Designing a nanobody against the copper-binding protein CopC

The target is the methionine-rich copper-binding protein CopC of Acinetobacter apis, or possibly one domain of it: MLLIQKSFKKRRHVMLFISLIMASVSTFAHVHLASATPYANSFLNQQPQKITLHFSSDVVLTNVKLLNEEGHDIKLNHAFNHDLKKTFHIAVPHLNSGRYIVRLSIAEKGGHDMHSEYSFSVR

The starting nanobody, numbered sequentially and not by an antibody scheme, is: QVQLQESGGGLVQAGGSLRLSCAASGTISGFSDMGWYRQAPGKERELVAGISTVGRTNYADSVKGRFTISRDNAKNTVYLQMNSLKPEDTAVYYCAVSGFYFSRDGSGTEYWGQGTQVTVSS

A model of the two together, with the target as the first chain:
């Protein structure tokens, strides 16, 4: 009788603790740029054919720019639309040896534009 | 999970200097901006300085020319060199990390430090 009541109380406290942990986990739903190729801060031995952007959740890609190290725009043939998706492929033209900056803007559904940047280099 | 630990705060005379440091534990993305916010008693939190992974910096107008932000990507650490300190610089300084540009008030920031007090006496 007493041992069963003690075991029941222990299981109730464990269930409450597990419930609190699960509630904490649900608060991490922020969008982020999960990966890109070429990788941020990478040095490429070959001309890249495209930039691939992978986000943690669906976004609209509202802008993408490629700049050389002098700050000049490299024209990208990318048509922007309002599609919500996680993955974007942007064709790049021939790139001379040098450092390049990718600047991008996204929007979540009903959200403000958010901006990010990173670089890669072509040897 | 990323945790941010600030250091280097304290008491200094006006005209003096302090250097703040913030080390990130865990893995931050190669896209993350690092920076500093501050909040004085009775005031709104404000962006002080930010630095991107490409080294692009931005500063609040009130600190331009006096403060310098830098980062060590190998150590996942951001620094704020604060020179020519004024009593108006007195605040709690917070380290911040975000995969996107910092907003003026800090909304959308992904990770915050606990804060370090900077006090500038006249």
């Amino acid at each position: 009788m007493l041992l069963i009541q003690k075991s029941f109380k222990k299981r109730r406290h464990v269930m409450l603790f597990i419930s609190l942990i699960m509630a904490s986990v649900s608060t991490f739903a922020h969008v982020h740029l999960a990966s890109a190729t070429p990788y941020a801060n990478s040095f490429l031995n070959q001309q890249p054919q495209k930039i691939t952007l992978h986000f943690s959740s669906d976004v609209v890609l509202t802008n993408v720019k490629l700049l050389n190290e002098e700050g000049h725009d490299i024209k990208l043939n990318h048509a922007f639309n309002h599609d919500l998706k996680k993955t974007f492929h942007i064709a790049v033209p021939h790139l001379n040896s040098g450092r390049y900056i990718v600047r991008l803007s996204i929007a979540e559904k009903g959200g403000h534009d958010m901006h990010s940047e990173y670089s890669f280099s072509v040897r | 999970q990323v945790q941010l630990q600030e250091s280097g705060g304290g008491l200094v005379q006006a005209g003096g200097s302090l250097r703040l440091s913030c080390a990130a534990s865990g893995t931050i993305s190669g896209f993350s901006d690092m920076g500093w916010y501050r909040q004085a008693p009775g005031k709104e939190r404000e962006l002080v300085a930010g630095i991107s992974t490409v080294g692009r910096t931005n500063y609040a107008d009130s600190v331009k020319g006096r403060f310098t932000i830098s980062r060590d990507n190998a150590k996942n650490t951001v620094y704020l060199q604060m020179n020519s300190l004024k009593p108006e610089d007195t605040a709690v300084y917070y380290c911040a990390v975000s995969g996107f540009y910092f907003s003026r008030d800090g909304s959308g920031t992904e990770y915050w430090g606990q804060g370090t007090q900077v006090t500038v006496s006249s």

All structures and effects on binding described here are a model's predictions, plausible perhaps, but not measured.

1. The first step combines G30R in CDR1 with F100Y in CDR3. In the parent, here the starting design, G30 grazes target A40, N41 and Y118, while F100 rests against target V31, H32, I106, M114, H115 and S116. The variant is predicted to bind much worse and has no reliable pose. A long, charged arginine may fit poorly, or the tyrosine hydroxyl may be unwelcome among greasy neighbours, but the two effects cannot be separated.

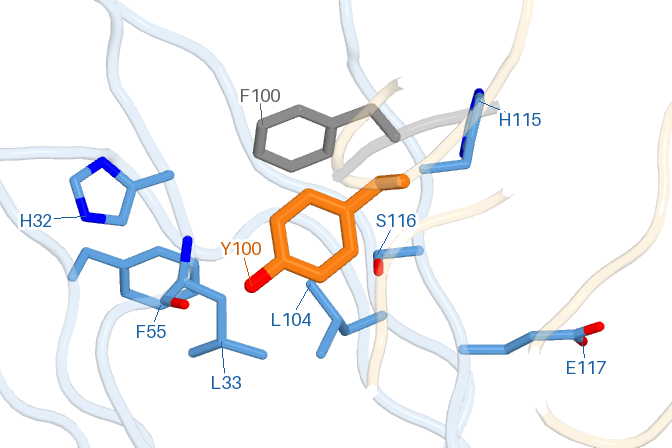
F100Y, overlaid on the parent's pose near target H32, F55, L104 and H115, with the old side chain gray, the new one orange and target residues blue. In every panel, a dashed line is a polar contact in that particular model; the description keeps to bonds found in a majority of the models.

2. F100N alone replaces the ring lying against target V31, I106, M114 and their neighbours with a small amide. Predicted affinity is far lower than the parent's, and the model cannot place the binder with confidence. Asparagine probably covers too little of this largely hydrophobic patch and is costly to remove from water.

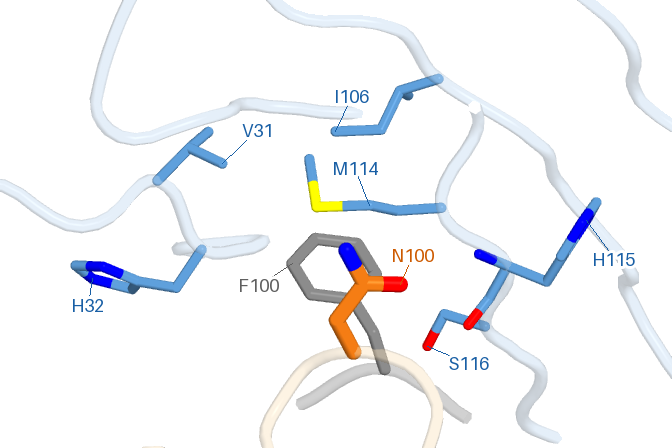
F100N, overlaid on the parent's pose among target V31, H32, I106 and M114.

3. Y101L changes a CDR3 tyrosine that contacts target H115, S116 and E117, hydrogen-bonds to E117 and makes a backbone-to-backbone hydrogen bond with H115. Following this change, the target is expected to be bound better, and the variant becomes the parent. Leucine keeps the backbone bond and packs only on H115, while binder T53 gains a hydrogen bond to the backbone of target E117. The smaller side chain may let CDR2 settle more favorably against this target strand.

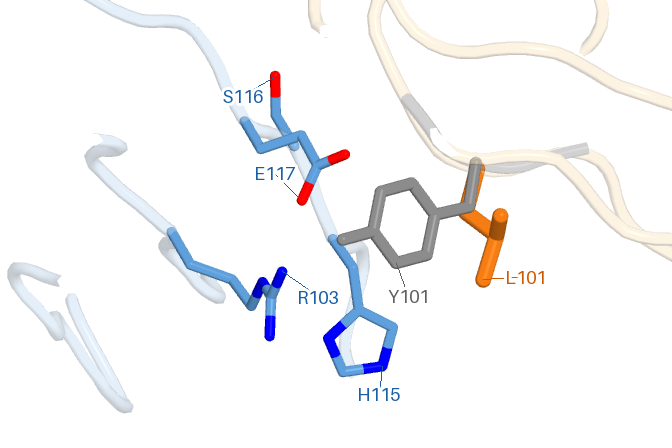
Y101L beside target H115, S116 and E117.

4. R56Q changes a CDR2 arginine that forms a salt bridge with target E117 and packs against both E117 and the like-charged target R103. For this variant, the modelled interface is much weaker, with no dependable pose. Neutral glutamine removes any repulsion from R103 but also gives up the salt bridge, which appears to matter more.

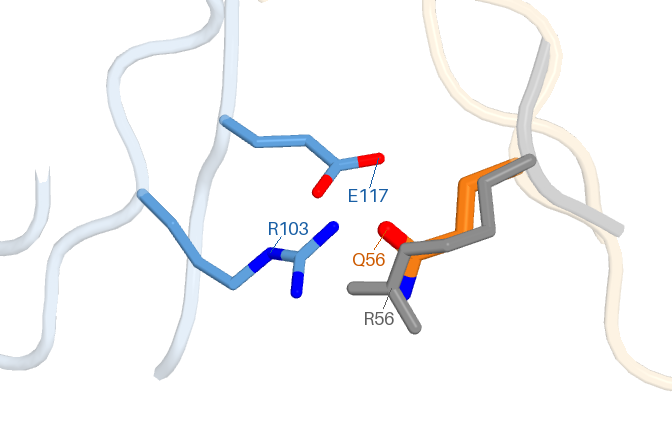
R56Q, overlaid on the parent's pose near target R103 and E117.

5. G99L adds a side chain to a CDR3 glycine whose backbone hydrogen-bonds to target S116. The variant's computed affinity falls far below the parent's, and its placement is uncertain. Glycine fits tight spaces and allows backbone angles that other residues resist, so leucine may crowd the target or distort the loop leading to binder F100.

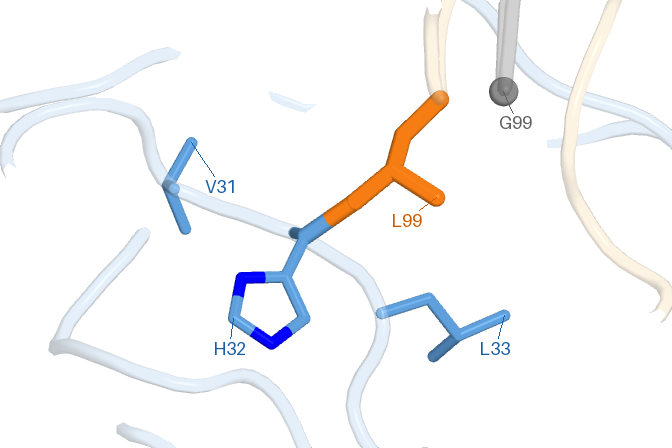
G99L near target V31, H32 and L33.

6. F100N is now tried in the parent carrying L101, where the phenylalanine still lies against target V31, H32, I106 and M114 through S116. The target is again expected to be bound far more weakly, and no convincing pose emerges. The same result in two backgrounds supports the view that this patch needs a large nonpolar partner.

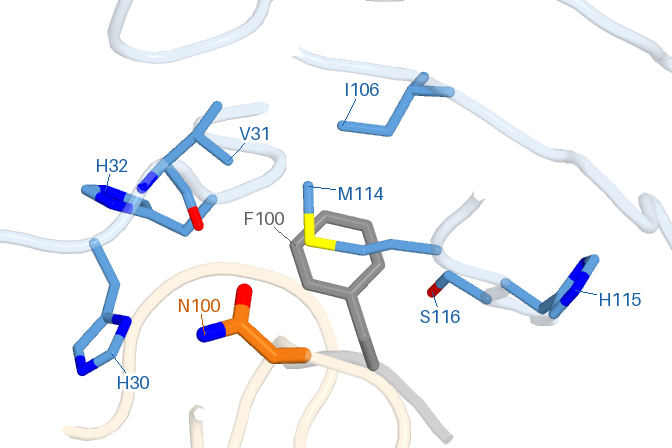
F100N, overlaid on the parent's pose near target H30, V31, I106 and M114.

7. This step pairs F100W with F102L in CDR3. F100 occupies the patch around target V31, I106 and M114, whereas F102 has no persistent target contact. The variant is predicted to bind better and becomes the parent. Tryptophan retains the phenylalanine's contacts, reaches target F55 and L104, and hydrogen-bonds to the backbone of target V31, while L102 stays clear of the target. The larger ring and its NH donor offer a plausible explanation, although neither change is tested alone.

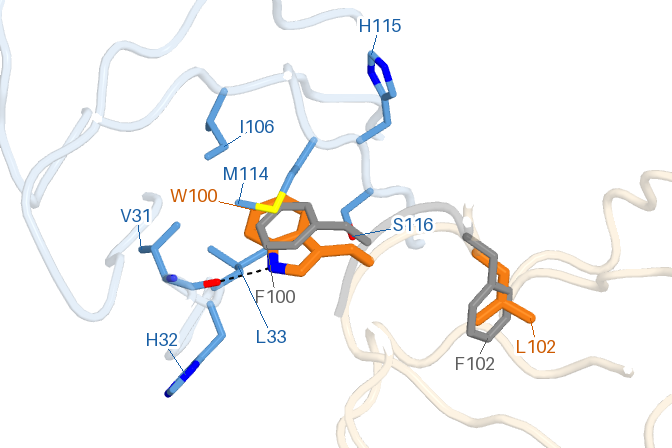
F100W and F102L, with target V31, H32, I106, M114 and H115.

8. G30V changes the CDR1 glycine that only brushes target A40, N41 and Y118. Predicted affinity is higher than the parent's, so valine is carried forward. It packs on target A40, while binder F31 gives up its contact with A40 and binder V54 loses touch with target I101. A compact hydrophobic group may suit this spot or stiffen the loop, though the contacts alone do not clearly explain the gain.

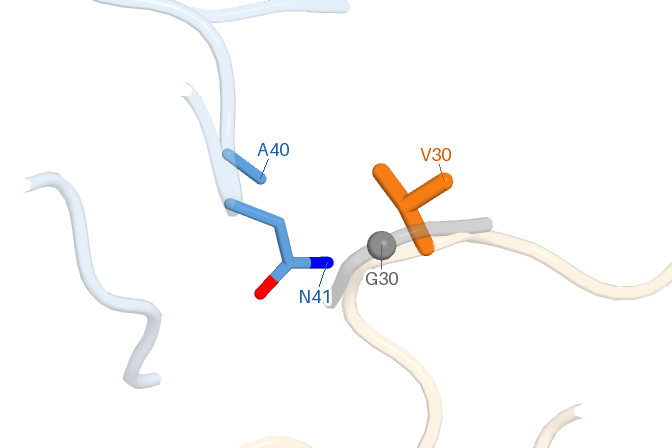
G30V beside target A40 and N41.

9. W100L replaces the tryptophan that hydrogen-bonds to the backbone of target V31 and packs on V31, H32, F55, I106 and M114 through S116. Following this change, the target is expected to be bound much worse than by the parent. Leucine preserves much of the packing but loses F55, S116 and the hydrogen bond. Hydrophobicity alone seems insufficient, and the site probably needs the breadth of an aromatic ring.

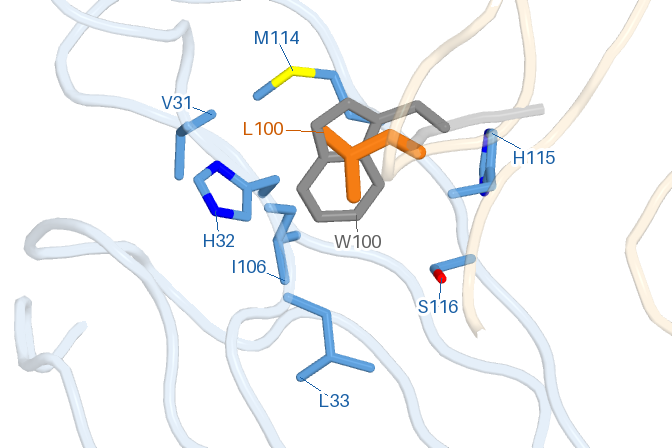
W100L among target V31, H32, I106, M114 and S116.

10. L101K and S107D introduce opposite charges into CDR3. L101 packs on target H115 and shares a backbone hydrogen bond with it, while S107 lightly touches target H112. For this variant, the computed interface is far weaker. The binder adopts a different pose, in which K101 keeps the backbone bond but loses the packing and D107 makes no lasting contact. Either charge could be responsible.

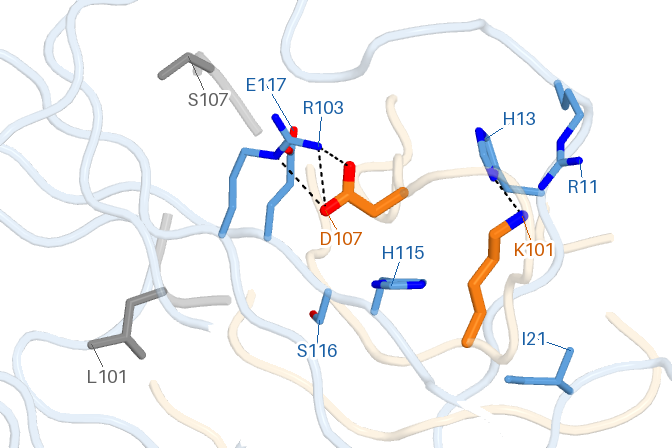
L101K and S107D, with the parent overlaid on the new pose, near target R11, H13, R103, H115 and E117.

11. R56K and L101V each shorten a side chain while keeping its character. R56 forms the salt bridge with target E117 and lies against target R103, and L101 packs on and hydrogen-bonds to target H115. The variant's predicted affinity is much lower than the parent's. K56 touches E117 without a salt bridge and remains near the positive R103. V101 keeps both interactions with H115, but binder T53 loses contact with target Y118. The missing salt bridge is a likely cause, consistent with R56Q, although valine may contribute.

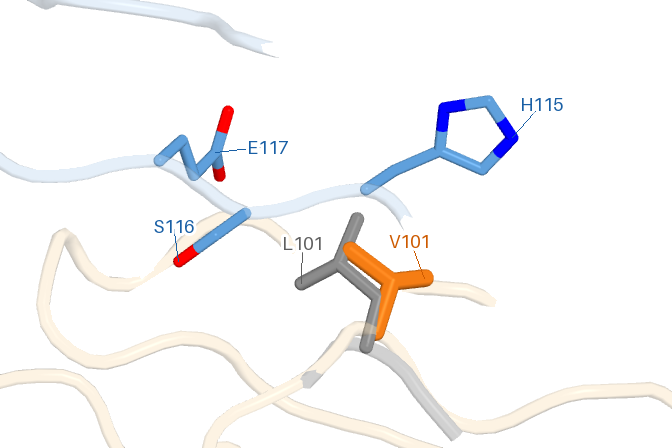
L101V beside target H115, S116 and E117.

12. S107P changes the CDR3 serine that skims target H112. With proline here, the target is expected to be bound far less well. The pose shifts, P107 has no stable target contact, and binder F31 parts from target A36. So slight a contact at H112 hardly accounts for the size of the loss, which may instead reflect proline forcing the loop into another shape.

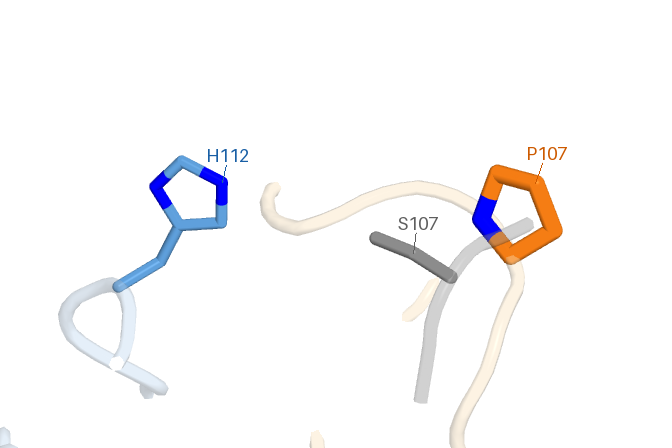
S107P near target H112.

13. V54T swaps a methyl group for a hydroxyl in a CDR2 residue that packs along target E117, Y118 and S119. The variant is predicted to bind worse than the parent. Threonine hydrogen-bonds to E117, and its backbone to target R99, but the packing on S119 disappears. New hydrogen bonds need not help, because polar groups must give up bonds with water to make them.

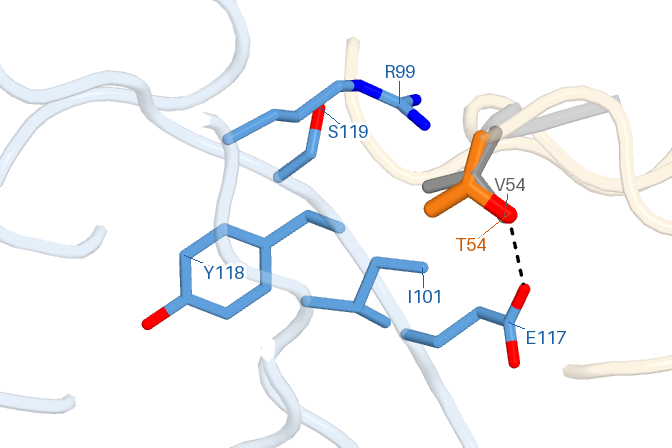
V54T among target R99, E117, Y118 and S119.

14. F31M and W100L replace two aromatic residues together. Binder F31 in CDR1 lies on target L33, S35, A36 and Y118, and W100 fills the patch around target V31, F55, I106 and M114. Computed affinity is far below the parent's, and the model finds no trustworthy pose. Since W100L is already very damaging alone, this step says little about methionine at position 31.

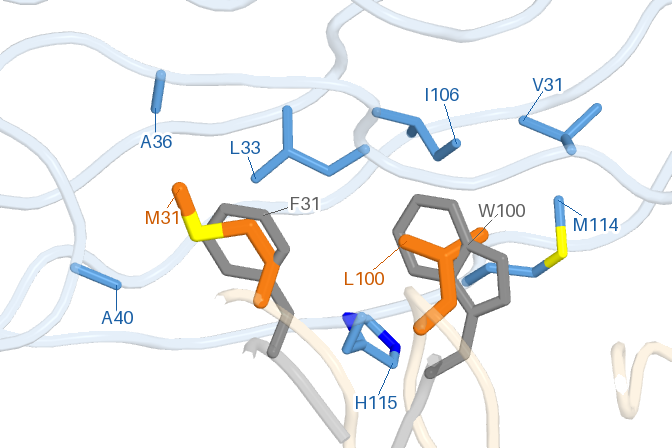
F31M and W100L, with target V31, L33, A36, I106 and M114.

15. V30F enlarges the CDR1 residue that packs on target A40. Following this change, the target is expected to be bound worse than by the parent. The ring touches target L33 and Y118 as well as A40, and the pose shifts. Binder G99 regains its backbone hydrogen bond to target S116, but binder F31 loses target S35 and A36. The extra bulk seems to displace its neighbour, costing more than it adds.

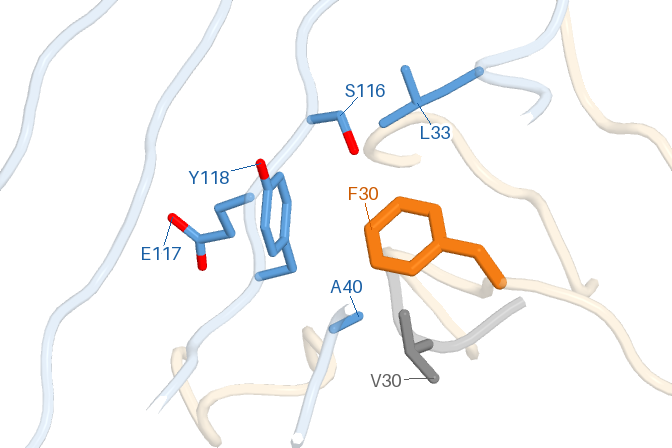
V30F, with the parent overlaid on the new pose, near target L33, A40 and Y118.

16. V54L lengthens the CDR2 side chain lying along target E117, Y118 and S119. For this variant, the modelled interface is weaker than the parent's. Leucine reaches target I101 but loses S119, while binder F31 loses target S35 and binder T53 loses target Y118. Both threonine and leucine give up S119, suggesting that valine's compact shape and nonpolar surface together suit this strand.

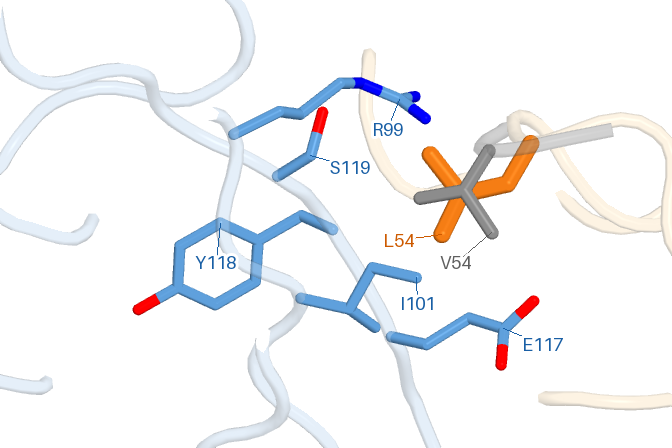
V54L among target I101, E117, Y118 and S119.

The best design is the one from step 8, carrying G30V, F100W, Y101L and F102L. It is predicted to bind far better than the starting nanobody, with a confidently modelled interface. Its sequence is: QVQLQESGGGLVQAGGSLRLSCAASGTISVFSDMGWYRQAPGKERELVAGISTVGRTNYADSVKGRFTISRDNAKNTVYLQMNSLKPEDTAVYYCAVSGWLLSRDGSGTEYWGQGTQVTVSS

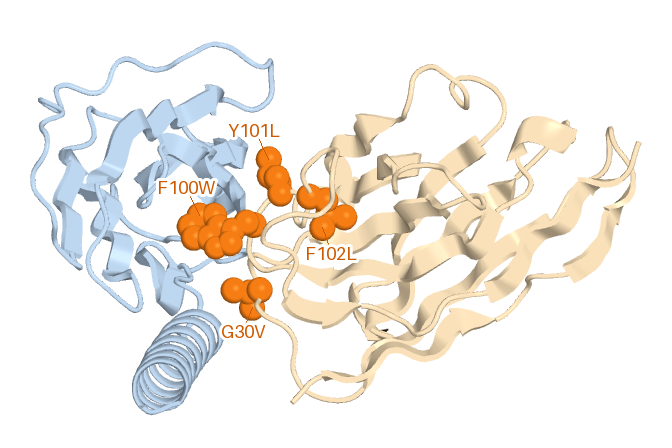
The final complex, with the target pale blue, the binder pale orange and the side chains that differ from the start as orange spheres.

The predictions favor a binder that grips the target strand from M114 to S119 and covers the hydrophobic surface beside it. Binder position 100 calls for a large aromatic side chain against target V31, F55, I106 and M114, and the best design uses a tryptophan that also hydrogen-bonds to the V31 backbone. Position 101 pairs its backbone with target H115 and does better as leucine than as tyrosine. In CDR2, arginine at 56 and serine at 52 engage target E117, while valine at 54 lies along the strand. In CDR1, a small hydrophobic residue at 30 meets target A40 and leaves room for binder F31 on target L33, S35, A36 and Y118.

The predictions disfavor smaller, nonaromatic residues at binder position 100, loss of the salt bridge from 56, a polar or longer side chain at 54, and a bulky ring at 30. They also favor leaving glycine at 99 and keeping proline out of 107, probably to preserve the shape of CDR3.